A lysine near the C-terminus of S-adenosylmethionine decarboxylase proenzyme, from Alphaproteobacteria, sits at the end of a strand and draws hydrogen bonds from both a helix and a loop of a 66-residue minibinder. The designs below are a ranked series of variants of that binder. Every structure and binding effect described is computed rather than measured.

Target sequence: MKKIALRNSDARRNSHSHGTETHPNGWTHARESSVEHKPCVDKSEAHPTAKTSIAFNDNADYDGFVEREGLRFAGTHLILDLWQASNLDNLEIVENALRQATEAAGATLLSIDLHSFTPTGGITGVGILAESHISIHTWPEHAYAALDIFMCGKASPHKAIDVLRLAFTPGKLVLAEHKRGLMP

Starting binder: SDGRIYTLDEVLNMMMEYFSEEYGNGWKWVIEPDKVEFHYEGEVAIFKIKSANALKDQFDEFKAAQ

Modelled complex:
């Protein structure tokens, strides 16, 4: 049975001159805004060093799915867009951010691999976790970074967001969440 | 308020955890220096960031109105 989390209706049409009105329940109708996006234009080929390892995940006691507030699902997938961000061409800062984000989420880092590209200094990277993964790809020339965080088990991936905000100081952060394997 | 001093990170984490637990799929956050928005099914809840504790108060009021 799927649970729809919020049933509160829009409050009545309390429109005012600024259009930032909130209803009695704190909801307003969303407005579309345009956001300038550049395509991914990486031209270099990176040869990541692949490693095979065996790890045991002690957090998967039952069927491996999580149950919260009547929902059952495999794990939480966060998709992040960091706009007007900094430090995007600094390998040390990017690596430390991924490590600290993993620790803040209560996840276990198994391996991490980062590569930088010329001439922009863009960085691509992945952390392999016992709980799944964290990844990043940066475009310093656009002050933009794309991250995704997928975590199962007892990890709390939302706790990683503050670490990433502090590391990259974005002027705008967009976060989407998708519960993977959500059961009816 | 409860008289505690919160950091911005603490309050944002509380909000993200609350909304993640209360909603299924199809929502997103937009976080800027002066506000945070929660978007769901074409609706948005807007919280202004004047201070961490002011944000906490707005969040508590939002929850109470649900």
């Amino acid at each position: 049975m799927k649970k729809i989390a919020l049933r509160n209706s829009d409050a009545r049409r309390n429109s005012h001159s600024h259009g930032t009105e909130t209803h009695p329940n704190g909801w307003t109708h969303a407005r579309e805004s345009s956001v300038e996006h550049k395509p991914c234009v990486d031209k270099s080929e990176a040869h990541p060093t692949a490693k095979t390892s065996i790890a045991f995940n002690d957090n998967a006691d039952y069927d491996g799915f999580v149950e919260r507030e009547g929902l059952r699902f495999a794990g939480t997938h966060l998709i992040l867009d960091l706009w007007q961000a900094s430090n995007l061409d600094n390998l040390e800062i990017v690596e430390n951010a991924l490590r600290q984000a993993t620790e803040a989420a209560g996840a276990t880092l198994l391996s991490i691999d980062l590569h930088s590209f010329t001439p922009t200094g863009g960085i691509t990277g992945v952390g392999i976790l016992a709980e799944s993964h964290i990844s990043i790809h940066t475009w310093p020339e656009h002050a933009y970074a794309a991250l995704d965080i997928f975590m199962c088990g007892k990890a709390s991936p939302h706790k990683a967001i503050d670490v990433l905000r502090l590391a990259f100081t974005p002027g705008k952060l967009v976060l989407a969440e998708h519960k993977r394997g959500l059961m009816p | 308020s409860d008289g505690r001093i919160y950091t911005l990170d603490e309050v944002l984490n509380m909000m993200m955890e609350y909304f993640s637990e209360e909603y299924g799929n199809g929502w997103k956050w937009v976080i800027e220096p002066d506000k945070v928005e929660f978007h769901y099914e074409g609706e948005v809840a807007i919280f202004k960031i004047k201070s961490a504790n002011a944000l906490k108060d707005q969040f508590d009021e939002f929850k109470a109105a649900q």

The lysine is target Lys179. The binder's first strand pairs with the same target strand at Leu173 and Leu175, while its first helix lies against a target helix bearing His158, Lys159, Ile161, Asp162 and Arg165. Further contacts reach the target's N-terminal region.

With Asn13 changed to Leu and Asn25 to Ser, the binder's affinity is predicted to increase. In the first helix, Asn13 rests on target Lys159, whereas the nonpolar leucine also covers His158. In the following loop, Ser25 keeps the hydrogen bond to the backbone of target Lys179 but gives up contact with His178. The pose shifts: binder Glu21 forms a salt bridge with target Arg68, binder Gly26 pairs with the backbone of target Glu177, and binder Tyr23 loses its bond to Lys179. Neither mutation can be credited alone, and both pass into the running best.

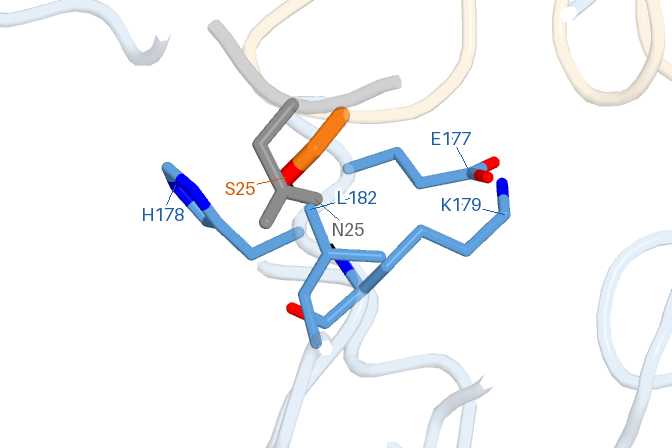
Asn25 to Ser is shown near target Glu177, His178 and Lys179, with the old side chain gray, the new one orange and the target residues blue. In every panel, a dashed line is a polar contact in that particular model; the discussion ignores those that don't recur across predictions.

For the design with Leu in place of Met16 and Asp in place of Glu21, the modelled interface binds better. Both helix positions keep their main partners: Leu16 lies against target His158 and Ile161, and Asp21 bridges to target Arg68 beside the like-charged Glu69. Some contacts with target Trp27 and Ala30 disappear as the binder moves. Shorter, less flexible side chains may do the same work at a lower cost in ordering, though the contacts do not establish this. Both mutations are carried forward.

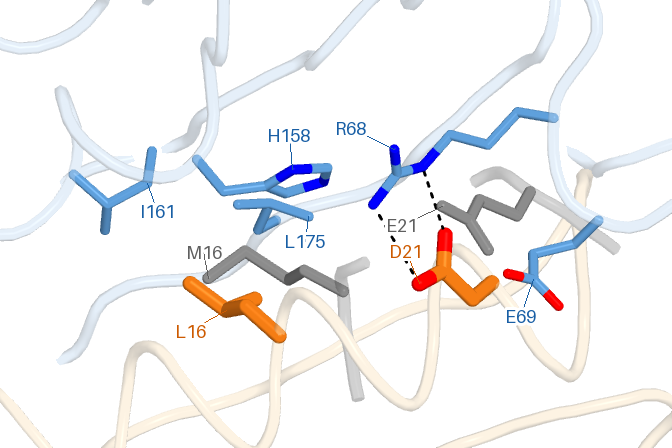
Met16 to Leu and Glu21 to Asp are shown with target Arg68, Glu69, His158 and Ile161.

With Gly24 to Gln installed, the design is expected to be an inferior binder. The loop glycine hydrogen-bonds through its backbone to target Lys179. Glutamine loses that bond and leans on target Lys3, although the backbone of binder Tyr23 picks up Lys179. Glycine may permit a turn that glutamine adopts less easily, and it stays.

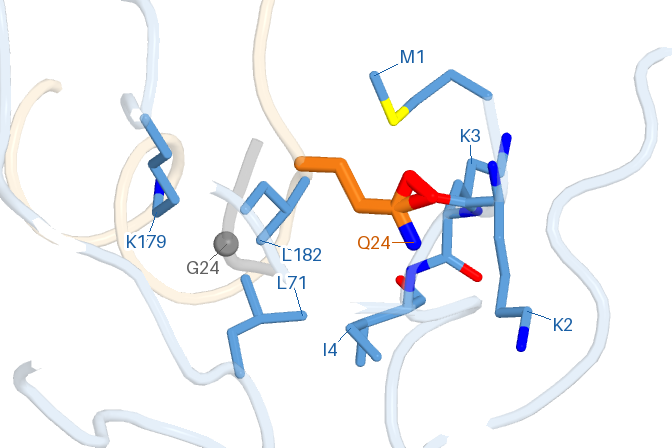
Gly24 to Gln is shown with target Lys3, Ile4 and Lys179.

If binder Trp27 is mutated to Asn, predicted affinity stays about the same. The indole on the first strand covers target Leu175 and Glu177, while asparagine retains only the backbone pairing with Glu177. This suggests that the main chain matters more here than the large ring. The running best is unchanged.

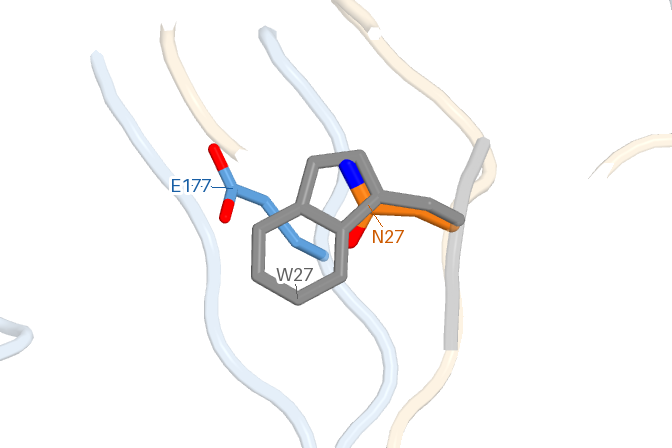
Binder Trp27 to Asn is shown beside target Glu177.

For the design combining Asp21 to Glu with Gln58 to Leu, the computed interface binds worse. Either acid at position 21 bridges to target Arg68 and touches Glu69, and position 58, in the second helix, has no lasting target contact in either form. The pose moves, but the contacts do not explain the decline. Neither mutation is kept.

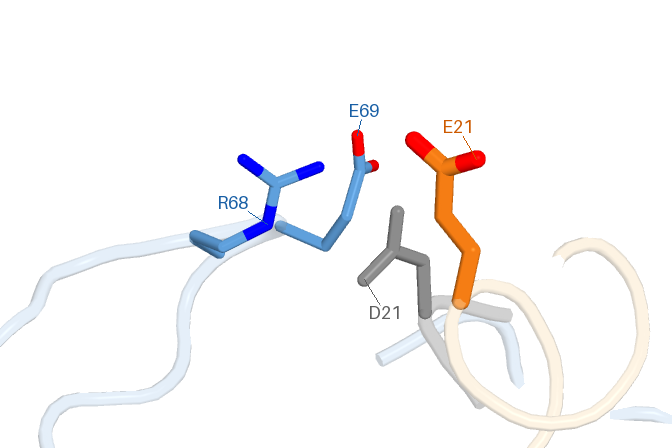
Asp21 to Glu is shown with target Arg68 and Glu69.

With Ser20 to Lys and Gly42 to Ala in place, the binder is predicted to be weaker. Ser20, in the first helix, hydrogen-bonds to target Glu177 and Lys179, and the long lysine abandons both to lie against His158. Binder Leu13 loses its packing and Asp21 its salt bridge, despite new hydrogen bonds elsewhere. Loop position 42 has no persistent target contact before or after, so the lost serine is the likelier cause, though it is not tested alone. Both mutations are set aside.

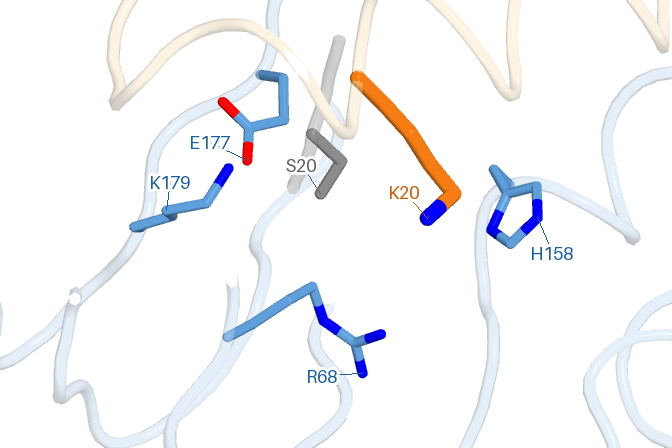
Ser20 to Lys is shown among target Arg68, His158, Glu177 and Lys179.

When Glu41 goes to Arg and Val44 to Glu, affinity is expected to hold roughly level. Neither residue at loop position 41 engages the target steadily. On the third strand, Val44 only grazes target Leu6, and Glu44 instead makes a backbone hydrogen bond to target Arg7. This peripheral exchange seems to count for little, and neither mutation is adopted.

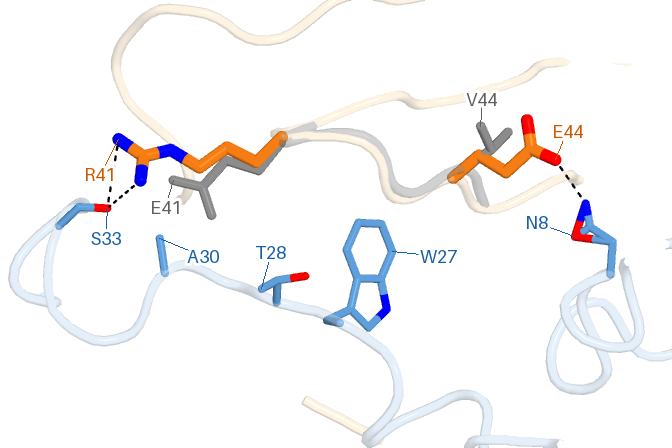
Glu41 to Arg and Val44 to Glu are shown near target Asn8, Trp27, Thr28 and Ala30.

For the design with Glu22 to Gln and Phe38 to Asp, predicted binding is far worse. Beforehand, helix residue Glu22 sits near the like charge of target Glu69, and Phe38, on the second strand, contacts target Ile4. Afterwards the binder cannot be placed reliably, so no new contacts can be read. Removing a repulsion should be benign, whereas trading an aromatic ring for a charge could unsettle the binder's fold, but the two effects are not separated. The running best stands.

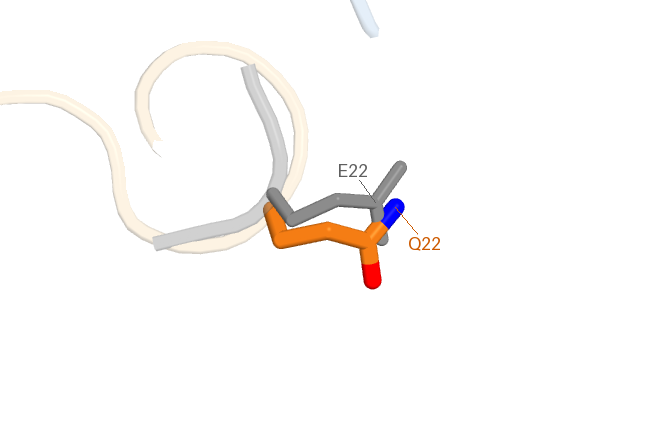
Glu22 to Gln is shown with the variant laid onto the earlier pose, with no target residue near enough to draw.

With Leu16 to Tyr and Lys28 to Asp installed, the model gives a greatly inferior binder. Tyrosine keeps leucine's contacts with target His158 and Ile161, reaches Leu175 and hydrogen-bonds to Glu177. In the shifted pose, however, binder Leu13 leaves the target helix and Ser25 stops resting on target Lys179. Strand position 28 only brushes target Leu175 and Ala176 with either charge. The added bulk, the charge reversal or both may be responsible, and neither is retained.

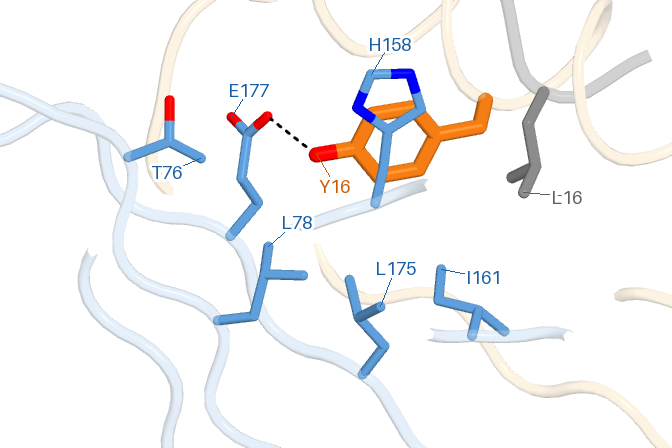
Leu16 to Tyr is shown with target His158, Ile161, Leu175 and Glu177.

On mutation of Tyr23 to Asp, computed affinity falls steeply. At the end of the first helix, the tyrosine lies against target Lys3 and hydrogen-bonds to its backbone. Aspartate finds no steady partner in this pose, and a new salt bridge from binder Glu32 to target Lys172 apparently fails to compensate. Tyr23 remains in the running best.

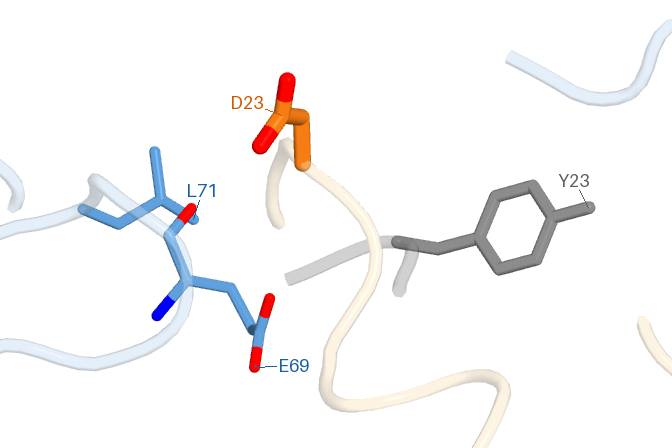
Tyr23 to Asp is shown near target Glu69 and Leu71.

For the Asp9 to Glu design, the modelled interface binds much as before. Both acids sit in the first helix against the like-charged target Asp162, but only aspartate forms a salt bridge with target Arg165. That bridge therefore appears dispensable, at least in this exchange. Asp9 is kept.

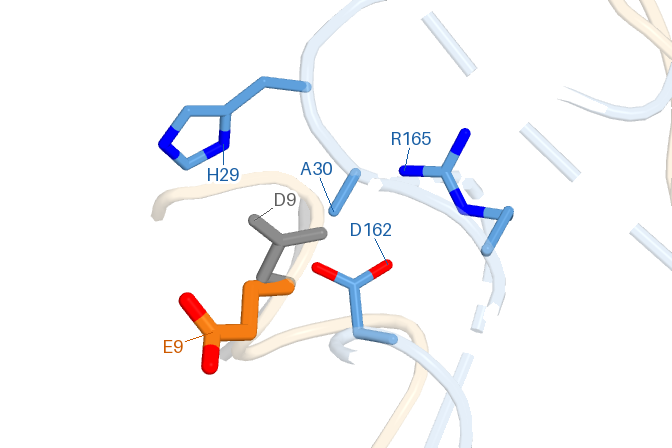
Asp9 to Glu is shown with target Asp162 and Arg165.

With Leu16 to Tyr and Tyr23 to Asp installed together, the design is predicted to be a roughly equivalent binder, although each mutation has appeared in a much poorer one. Tyr16 adds target Leu175 to leucine's contacts. In a shifted pose, Asp23 now nestles against target Met1, Lys2 and Lys3, bonding to the backbone of both lysines, while binder Phe19 and Glu22 meet target Ile4. These gains plausibly offset the losses, which include a bond from binder Ser20 to target Lys179. A mutation's cost can thus depend on its companions. The pair is not carried forward.

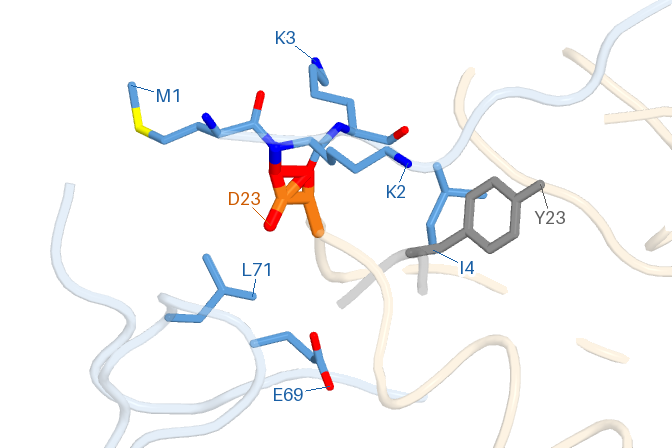
Tyr23 to Asp is shown with target Met1, Lys2, Lys3 and Ile4.

If Trp29 is mutated to Leu, affinity is expected to increase. This first-strand position keeps its backbone pairing with target Leu175 but loses the ring's packing against it. The binder resettles, bringing its Leu12 against target Arg165. One reading is that the smaller side chain lets the two helices meet more comfortably. Leu29 joins the running best.

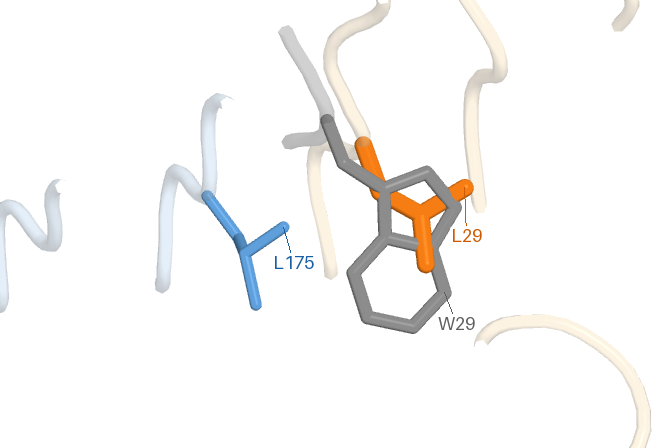
Trp29 to Leu is shown beside target Leu175.

For the design with Val30 to Met and Phe62 to Tyr, the computed interface binds about equally well. On the first strand, valine touches target Lys172 and Val174, and methionine only Val174. In the second helix, Tyr62 reaches target Leu6, where phenylalanine has no stable contact. The loss and gain may cancel, or both may be minor. Neither mutation is taken up.

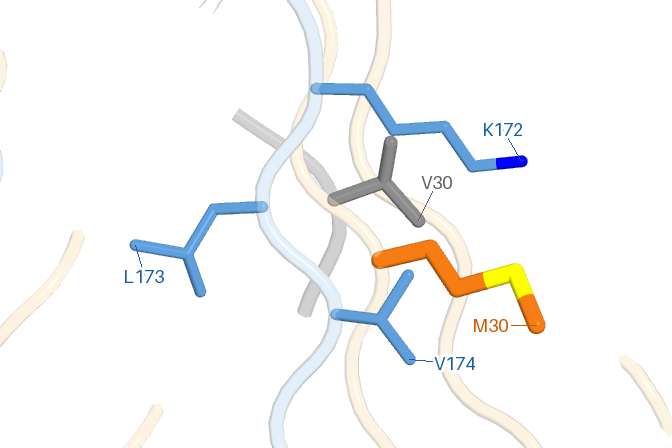
Val30 to Met is shown with target Lys172, Leu173 and Val174.

With His39 to Phe in place, the binder is predicted to be about equivalent. Neither ring at this second-strand position holds a contact with the target, which fits the lack of effect. His39 stays.

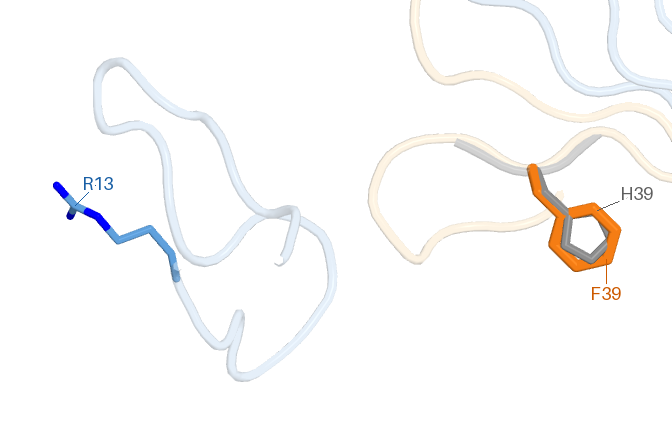
His39 to Phe is shown with target Arg13.

When Phe38 goes to Glu and Glu43 to Ala, predicted affinity drops sharply. On the third strand, alanine loses the contact that Glu43 makes with target Ile4. Position 38 has no steady target contact before or after, yet the interface rearranges: binder Asp9 and Leu12 leave target Arg165, binder Leu8 moves onto it, and binder Ile31 no longer lies against target Leu173. An acid at position 38 may disturb the binder's own packing, as suspected for aspartate, but neither design isolates it. Both mutations are discarded.

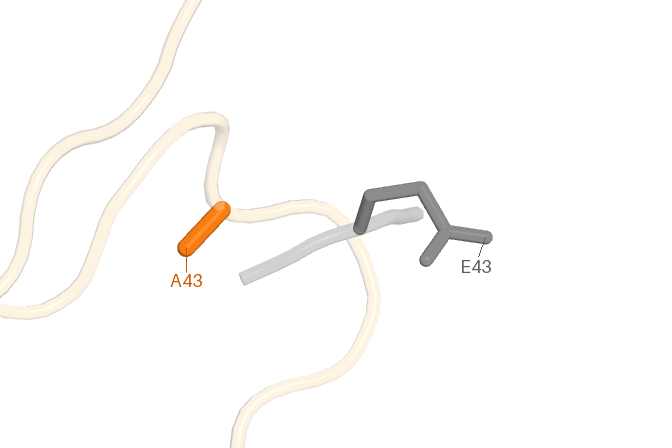
Glu43 to Ala is shown with the old binder laid onto the new pose, with no target residue close enough to appear.

The best design overall carries Asn13 to Leu, Met16 to Leu, Glu21 to Asp, Asn25 to Ser and Trp29 to Leu. It is predicted to bind far better than the start, and its interface is modelled with confidence.

Final binder: SDGRIYTLDEVLLMMLEYFSDEYGSGWKLVIEPDKVEFHYEGEVAIFKIKSANALKDQFDEFKAAQ

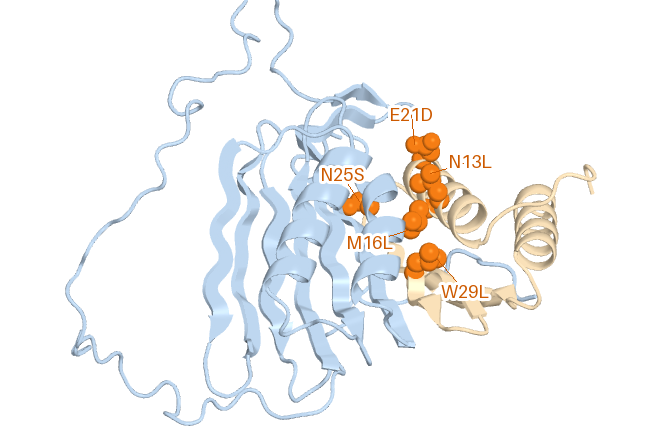
The whole final complex is shown with the target pale blue, the binder pale orange and the side chains that differ from the start as orange spheres.

The predictions favor a binder that pairs with the target's strand while covering the neighboring helix. Binder positions 26, 27, 29 and 31 supply backbone bonds to target Glu177, Leu175 and Leu173. Large rings appear unnecessary there, since leucine is preferred to tryptophan at 29 and asparagine is tolerated at 27. Against target His158, Lys159 and Ile161, the favored designs place leucines at 13 and 16. Around target Lys179 they use small residues that hydrogen-bond through side chain or backbone, namely Ser20, Gly24 and Ser25, with Asp21 offering a short acid to target Arg68. Several of these preferences rest on paired mutations.

The predictions weigh against long side chains at binder positions 20 and 24, and against designs with an acid in place of Phe38, even though that residue has no steady target contact in the final design. Leu16 and Tyr23 are the safer choices at their positions: tyrosine at 16 and aspartate at 23 are tolerated in this series only together, in a pose that finds new contacts at the target's N-terminus.